# Design review: a minibinder against a 2Fe-2S ferredoxin

The target is a 2Fe-2S ferredoxin from Pseudomonadota.

Target sequence: MVKITFVQPDGSQQVVDATPGMTVMEAAKANLVPGIEAECGGACACATCHVYVDPEWREKTGEPSEMEEDMLDFAFDVREESRLSCQIKVTEELDGLVVRVPEKQF

Starting binder sequence: SRRARIMEIVRAVLKFFKDFKRNKGKNGKKNARKLLKDIKRRLKKLGLKKLVKQIEDNMKEVEKMKYVKEEELRDLLREFLYELSKHL

Predicted complex (target, then binder):
Amino acid sequence: MVKITFVQPDGSQQVVDATPGMTVMEAAKANLVPGIEAECGGACACATCHVYVDPEWREKTGEPSEMEEDMLDFAFDVREESRLSCQIKVTEELDGLVVRVPEKQF
Amino acid sequence: SRRARIMEIVRAVLKFFKDFKRNKGKNGKKNARKLLKDIKRRLKKLGLKKLVKQIEDNMKEVEKMKYVKEEELRDLLREFLYELSKHL
């Protein structure tokens, strides 16, 4: 099991268990994490699974694809650390991952 | 399939903005009209009546623009992509 921490805009945190092979988005939805709606189910068809990934985790989460980069232009408050959580596959290396939930997705 | 046809619409929107940026907005209003007409046609084939209405409203907004402002069009299509994704 891999533990992922979701930090809300108000600073509250939720630690969830994730299985390697699922996505960060899937872990958030399974645990009812507020602020990650992901209505498209991870098809990279919308930007409602937007999260911020601290730079210390960037090497382990990998780089966004061209489609993810293009779709991120539709997210609110895009930053350098922005990712679509449906595009981050959980691996054993991500145990302890911290992601931050943006104030709004839409 | 229904899902594949929806993803074609998503990719068309993403390609439009990539091309818009590459061409620095040249012919932006003409190209925006083409995009929205194509999306409308595809939505009608899918029977997505509420989304057809939404695209028709977006077309009206584009006609009000003297020239297409990338961010204004992106805002309209962000809302559209969100609503479209509910049908996947």

Every structure and binding outcome described here is computed, and none has been measured.

## 1. Design with M59E

Benchmarked against the running best, here the starting binder, the M59E variant ranks about equally for predicted binding. Neither methionine nor glutamate at this helix 3 position keeps a contact with the target, which probably explains why the added charge matters so little. The substitution is not carried forward.

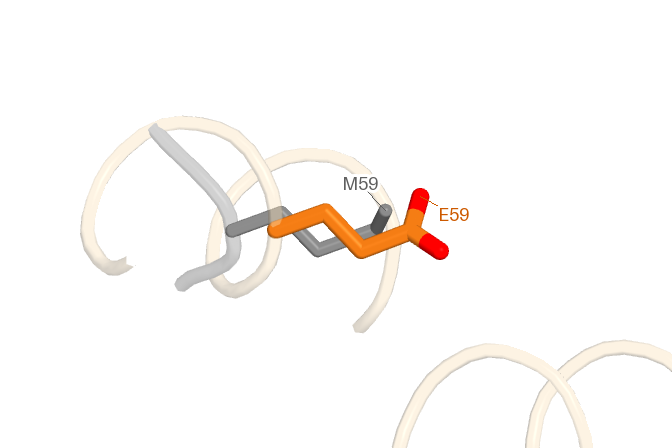
M59E, with the old side chain gray and the new one orange; target residues, blue in close-ups, are too distant to appear here. Throughout, dashed lines are the polar contacts of just the one model drawn; some don't hold up in repeat predictions, and the text doesn't count them.

## 2. Design with M7D, R78Y and Y82I

In the variant with M7D, R78Y and Y82I, the modelled bond with the target is weaker than in the running best. M7 rests against target A45, whereas aspartate only grazes target A43. Y78 still meets target F74 and reaches target A47 and F106, but lacks arginine's hydrogen bond to the F74 backbone.

I82 gives up tyrosine's hydrogen bond to target E37 and its packing against target E39, T48 and F106. Binder L81 also loses target M71. Any of these losses could contribute, and all three substitutions are dropped.

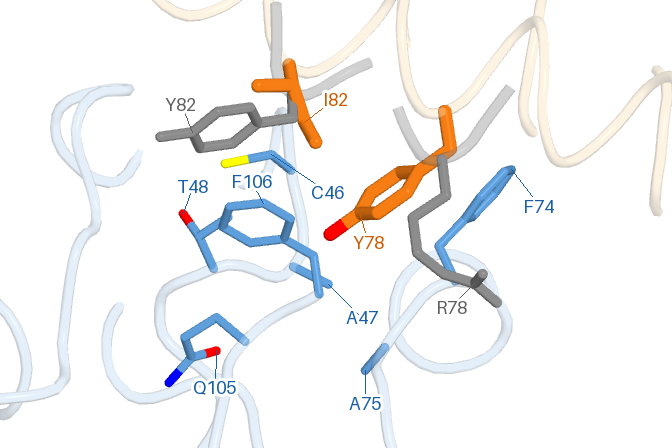
R78Y and Y82I, with target residues including A47, T48, F74 and F106.

## 3. Design with L14W

There is reason to expect that L14W makes binding to the target much weaker. L14, on helix 1, nestles against target M67, D70, M71 and F74, a largely hydrophobic patch on a helical stretch. The tryptophan variant cannot be placed reliably on the target, so its contacts are unknown. A plausible inference is that the indole is too bulky for a site that suits leucine. L14 stays.

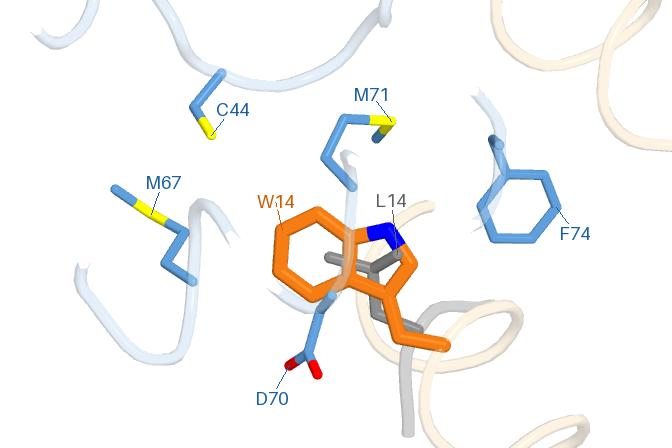
L14W beside target C44, M67, D70, M71 and F74.

## 4. Design with L14A and R74K

With L14A and R74K, predicted affinity for the target decreases. Alanine only brushes target D70 and F74, leaving most of leucine's patch uncovered. K74 keeps the salt bridge to target D73 but loses arginine's packing against target D73 and F74.

Elsewhere, binder E70 comes near the like-charged target D73, binder L81 loses target M71, and binder R78 gains target F106. Lost hydrophobic packing is a likely cause, although the two substitutions are not separated. Neither is kept.

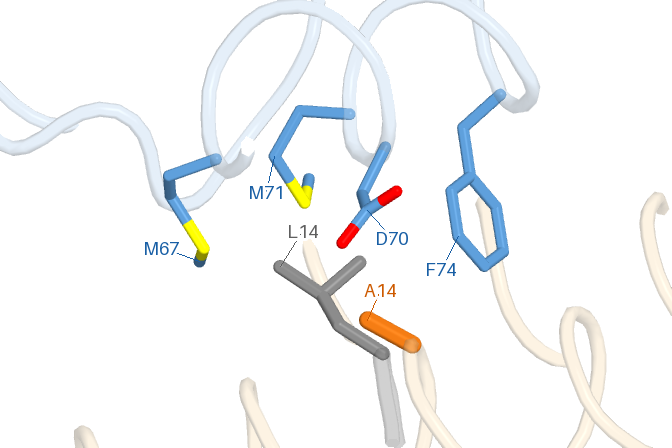
L14A beside target M67, D70, M71 and F74.

## 5. Design with V10E and K86E

Given V10E and K86E, the variant is expected to fall short of the running best in binding the target. E10 still lies against target A45, but brings a carboxylate to a nonpolar contact, probably at a cost in desolvation. E86 loses lysine's faint contact with the acidic target E39.

Binder R3 gains a hydrogen bond to the backbone of target C40, while binder L14, L81 and Y82 lose target M67, M71 and E39, respectively. The starting binder remains the running best.

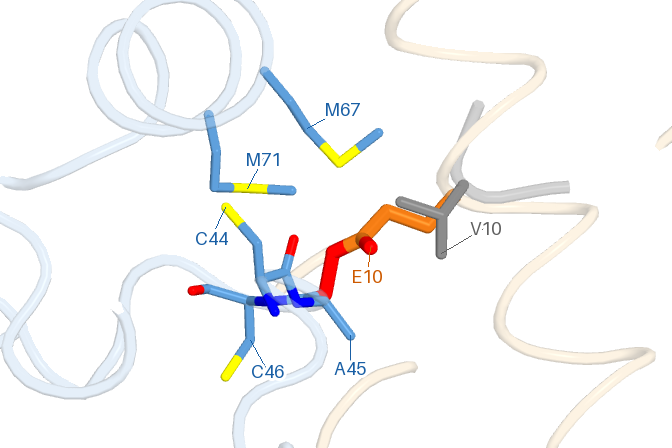
V10E near target C44, A45, C46, M67 and M71.

## 6. Design with V10A, K60R and Y82F

Benchmarked against the running best, the variant with V10A, K60R and Y82F ranks higher for predicted binding. A10 no longer reaches target A45, and position 60 has no lasting target contact with either side chain. F82 retains target T48 but loses the hydrogen bond to target E37 and the packing against target E39 and F106.

The gains lie elsewhere. Binder M7 meets target M67, binder F17 meets target D73, and binder R74 trades packing against D73 for a hydrogen bond to its backbone. The interface may settle a little differently, but no single substitution can be credited. All three are carried into the new running best.

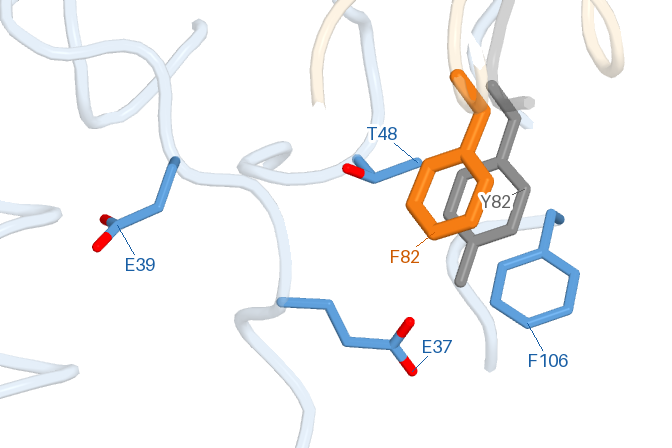
Y82F among target E37, E39, T48 and F106.

## 7. Design with L77F

In the L77F variant, the computed bond with the target is much weaker than in the running best. L77, on helix 4, sits against target F74, which the larger phenylalanine hardly reaches. Binder M7 loses target M67, binder F17 loses target D73, and binder R74 reverts from its backbone hydrogen bond to packing against D73. The rigid ring seems to unsettle its neighbours, and leucine is retained.

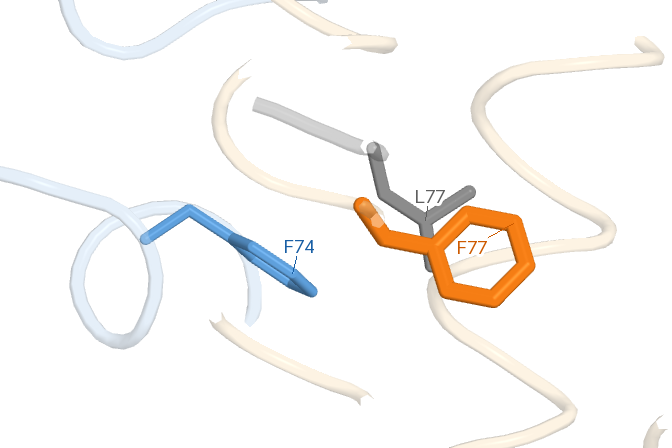
L77F next to target F74.

## 8. Design with I39L and E79R

There is reason to expect that I39L and E79R together make binding neither appreciably stronger nor weaker. Binder position 39, on helix 2, and position 79, on helix 4, make no persistent target contact before or after. That fits the small effect of both a conservative swap and a charge reversal. The running best is unchanged.

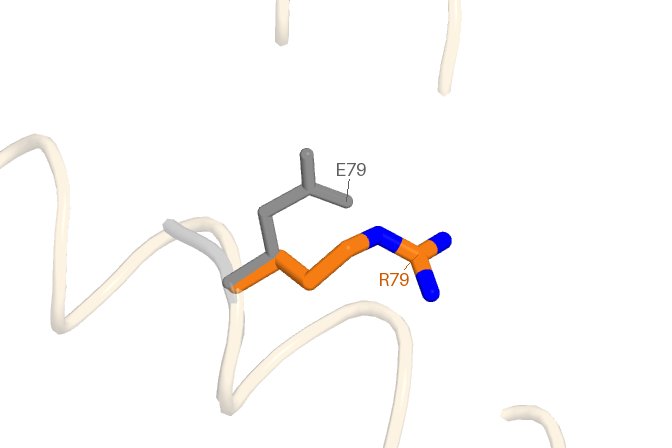
E79R, with no target residue near enough to be drawn.

## 9. Design with E79R

The E79R variant's predicted affinity for the target is roughly maintained. Glutamate makes no lasting contact, and arginine just skims target F106. A guanidinium group can stack against an aromatic ring, but so light a touch apparently adds little. The substitution is not adopted from this design.

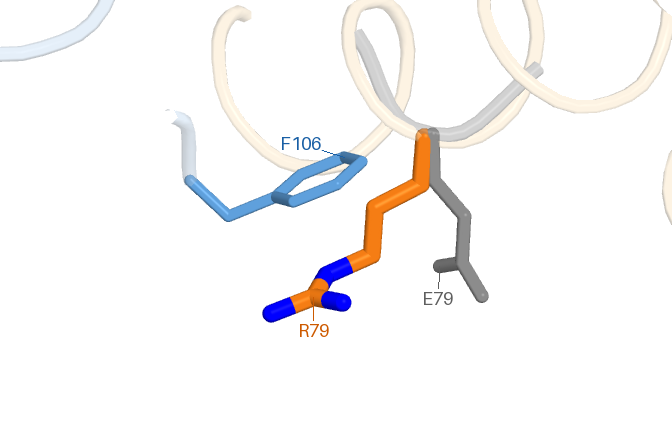
E79R near target F106.

## 10. Design with M7I and L81Q

Given M7I and L81Q, the variant is expected to fall far short of the running best in binding the target. M7 spans target A45 and M67, while the shorter, branched isoleucine only grazes target A43. L81 lies against target F74, while glutamine makes just a glancing contact with target A45.

Binder L14 also loses target M67 and D70. A polar amide probably suits this hydrophobic area poorly, though M7I may share the cost. Both are dropped.

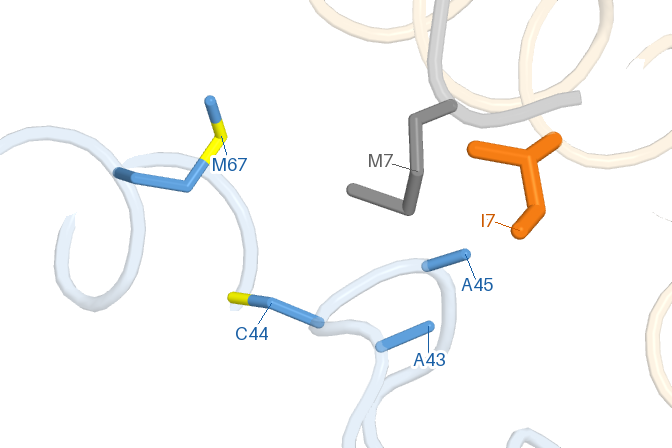
M7I beside target A43, C44, A45 and M67.

## 11. Design with A12K, E63K and E79R

Benchmarked against the running best, the variant with A12K, E63K and E79R ranks about equally for modelled binding. Positions 12 and 63 hold no target contact before or after, and R79 again only brushes target F106. Although the target site is rich in acidic residues, extra positive charge without a direct partner appears to bring little. The running best stands.

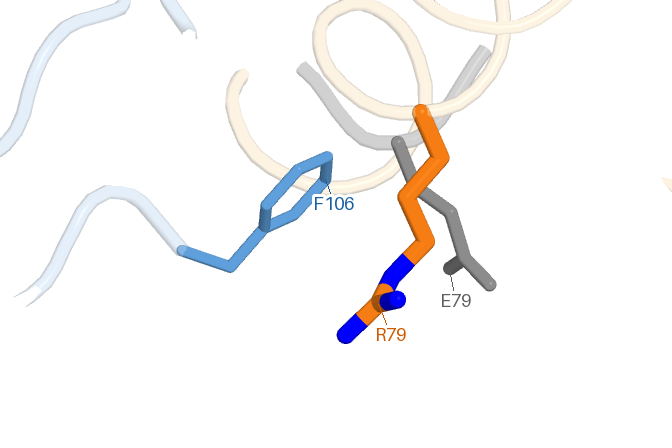
E79R alongside target F106.

## 12. Design with A10V and E79R

In the variant with A10V and E79R, the predicted bond with the target is stronger than in the running best. The restored valine regains target A45, and R79 now rests against target F106. Binder F82 gains target E37 and binder K86 gains target E39, while binder M7 loses target M67.

Because E79R alone changes little in design 9, valine appears to make the difference, by itself or in concert with arginine. Its extra methyl groups probably fill space that alanine leaves open. Both substitutions enter the running best.

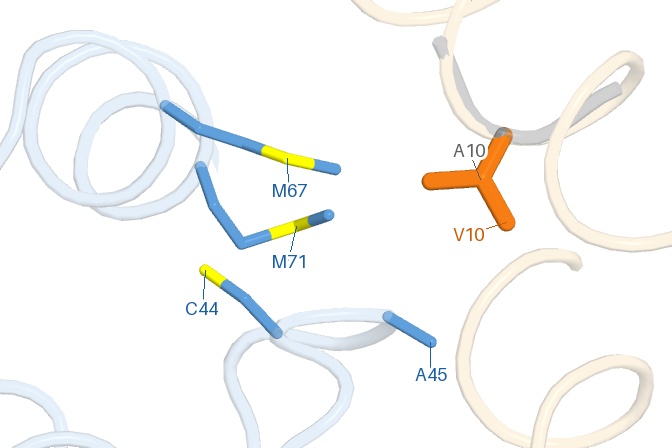
A10V beside target C44, A45, M67 and M71.

## 13. Design with L77F

There is reason to expect that L77F, made in the updated running best, makes binding weaker. As in design 7, phenylalanine keeps only a trace of leucine's contact with target F74. Binder F17 and K21 stop packing against target D73, and binder R74 again exchanges its hydrogen bond to that residue's backbone for packing. A penalty in both backgrounds suggests that leucine's shape matters more here than added hydrophobic bulk. L77 stays.

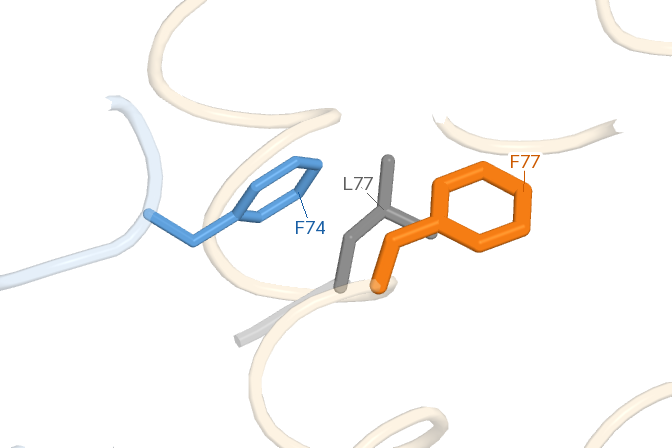
L77F alongside target F74.

## 14. Design with V13F, R78Y and L81E

With V13F, R78Y and L81E, computed affinity for the target decreases sharply. F13 contacts target F74, as valine does. Y78 keeps target F74 and F106, but loses target F76 and donates its hydrogen bond to the backbone of target A47 instead of F74. E81 only skims target A45, C46 and M71, whereas leucine is seated against target M71 and F74.

Binder F17 and K21 lose packing with target D73, and binder L77 with target F74. A charge in leucine's nonpolar niche is a plausible cause, but it is not isolated. None of the three is kept.

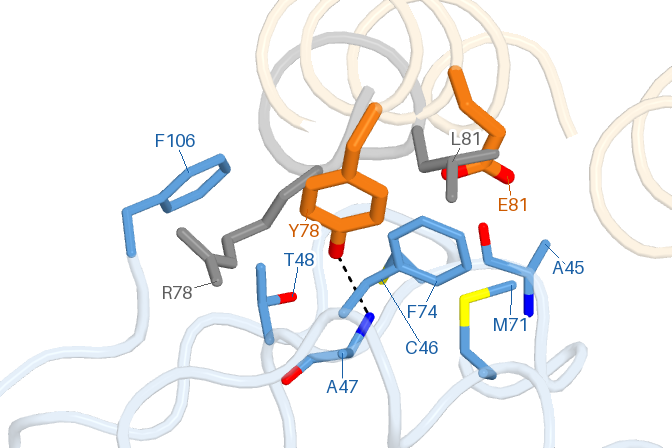
R78Y and L81E, with target residues including A47, M71, F74 and F106.

## 15. Design with V10Y

Given V10Y, the variant is expected to bind the target far less well than the running best. Tyrosine keeps valine's contact with target A45, adds a hydrogen bond to its backbone and reaches target M71. However, binder L81 loses M71, and binder R78 and R79 both lose target F106. The large ring may gain its own contacts by pushing helix 4 out of position. V10 is retained.

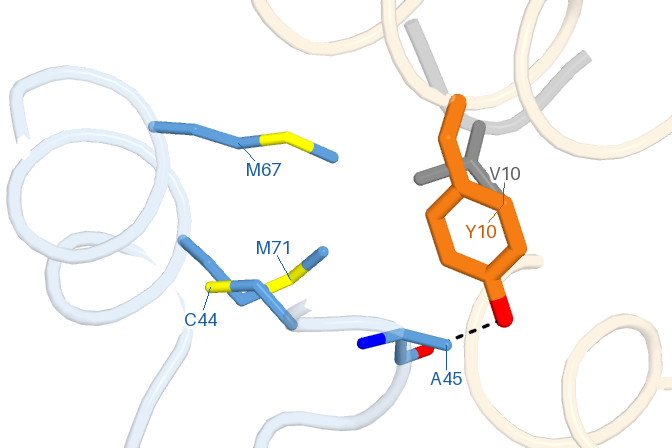
V10Y among target C44, A45, M67 and M71.

## 16. Design with L14Q, R78L and L81Y

Benchmarked against the running best, the variant with L14Q, R78L and L81Y ranks far lower for predicted binding. No dependable arrangement of the complex emerges, so only the old contacts offer clues. Both leucines cover target M71 and F74, and R78 makes a hydrogen bond to the target F74 backbone that a leucine side chain cannot supply. Added polarity, added bulk and the missing donor could each matter. All three substitutions are dropped.

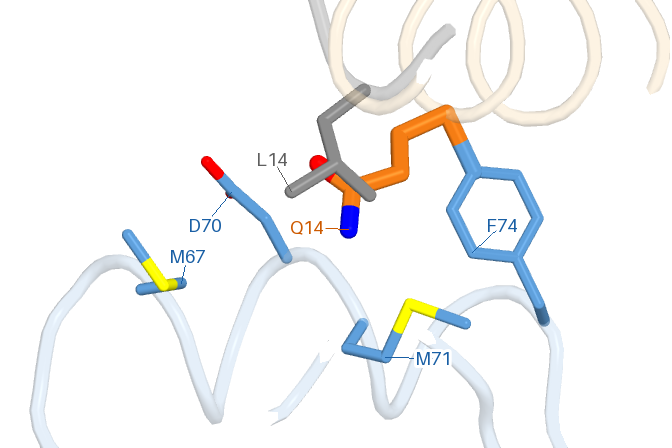
L14Q beside target M67, D70, M71 and F74.

## 17. Design with R74D and S85Q

In the variant with R74D and S85Q, the modelled bond with the target is much weaker than in the running best. Binder R74 forms a salt bridge and a backbone hydrogen bond with target D73 and leans on target F74. Aspartate scarcely touches either and probably repels D73.

The small S85 fits against target C40, A45 and C46, of which glutamine retains only C46. Binder K21, F82 and K86 lose packing with target D73, E37 and E39, respectively. Charge and crowding may both contribute, and neither substitution is kept.

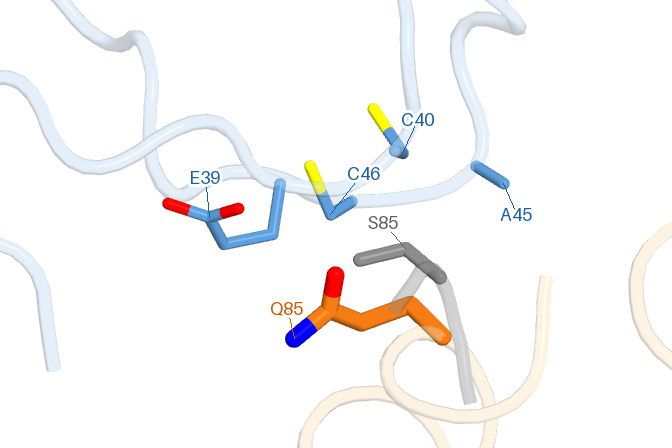
S85Q near target E39, C40, A45 and C46.

## 18. Design with F17G

There is reason to expect that F17G makes binding to the target stronger. F17, on helix 1, lies against target D73 and F74, while glycine has only a faint contact with F74. Binder L81 also loses target F74, and binder S85 loses target A45.

The contacts do not explain the gain, and glycine usually destabilizes a helix. Relief of crowding around target F74 is one untested possibility. F17G joins the running best.

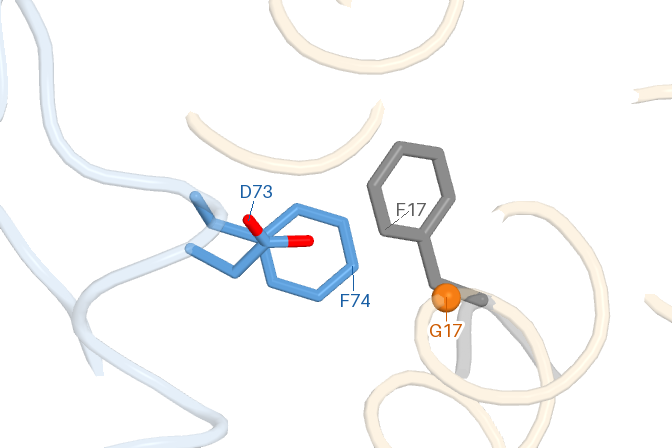
F17G next to target D73 and F74.

## 19. Design with K21A and L81K

With K21A and L81K, predicted affinity for the target decreases greatly. The variant's position on the target is too uncertain to assign contacts. Alanine cannot form K21's salt bridge to target D73, and lysine puts a charge where L81 meets target C46 and M71. Either change could be costly, and both are dropped.

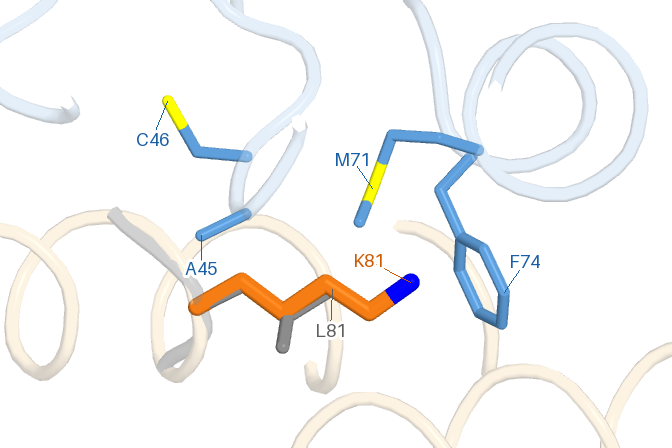
L81K, with the variant laid onto the earlier design's pose, beside target A45, C46, M71 and F74.

## The overall best and what the target favors

Design 18 is the overall best, differing from the start by F17G, K60R, E79R and Y82F. It ranks far above the starting binder for predicted binding, and its interface is modelled with confidence.

Final binder sequence: SRRARIMEIVRAVLKFGKDFKRNKGKNGKKNARKLLKDIKRRLKKLGLKKLVKQIEDNMREVEKMKYVKEEELRDLLRRFLFELSKHL

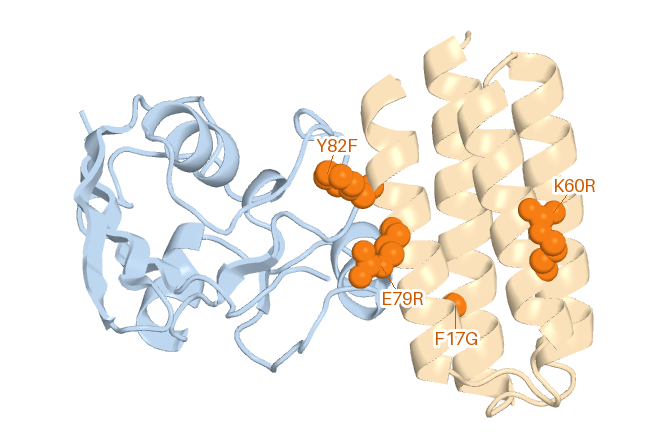
The final complex, with the target pale blue, the binder pale orange and side chains that differ from the start as orange spheres.

The predictions favor aliphatic side chains on helices 1 and 4, with binder V13, L14, L77 and L81 together covering target M67, M71 and F74. Valine is the preferred residue among those tried at position 10, against target A45. Further along helix 4, the small S85 meets target C40 and C46, F82 meets target E37, T48 and F106, and R79 adds to the F106 contact, though none shows a benefit in isolation. At position 17, glycine is favored over phenylalanine for reasons that remain unclear.

Around this core, the favored designs keep basic residues with specific partners. Binder K18 pairs with target E66 and D70, and binder K21 with target D73. Binder R74 and R78 hydrogen-bond to the backbones of target D73 and F74, respectively. Positive charge added away from the interface brings no evident predicted gain.

The predictions argue most directly against large aromatic residues at binder positions 10, 14 and 77, each tested alone. On the less direct evidence of combined substitutions, they also disfavor a small or polar residue at 14, a polar or charged one at 81, acids at 10 or 74, glutamine at 85, and replacing R78.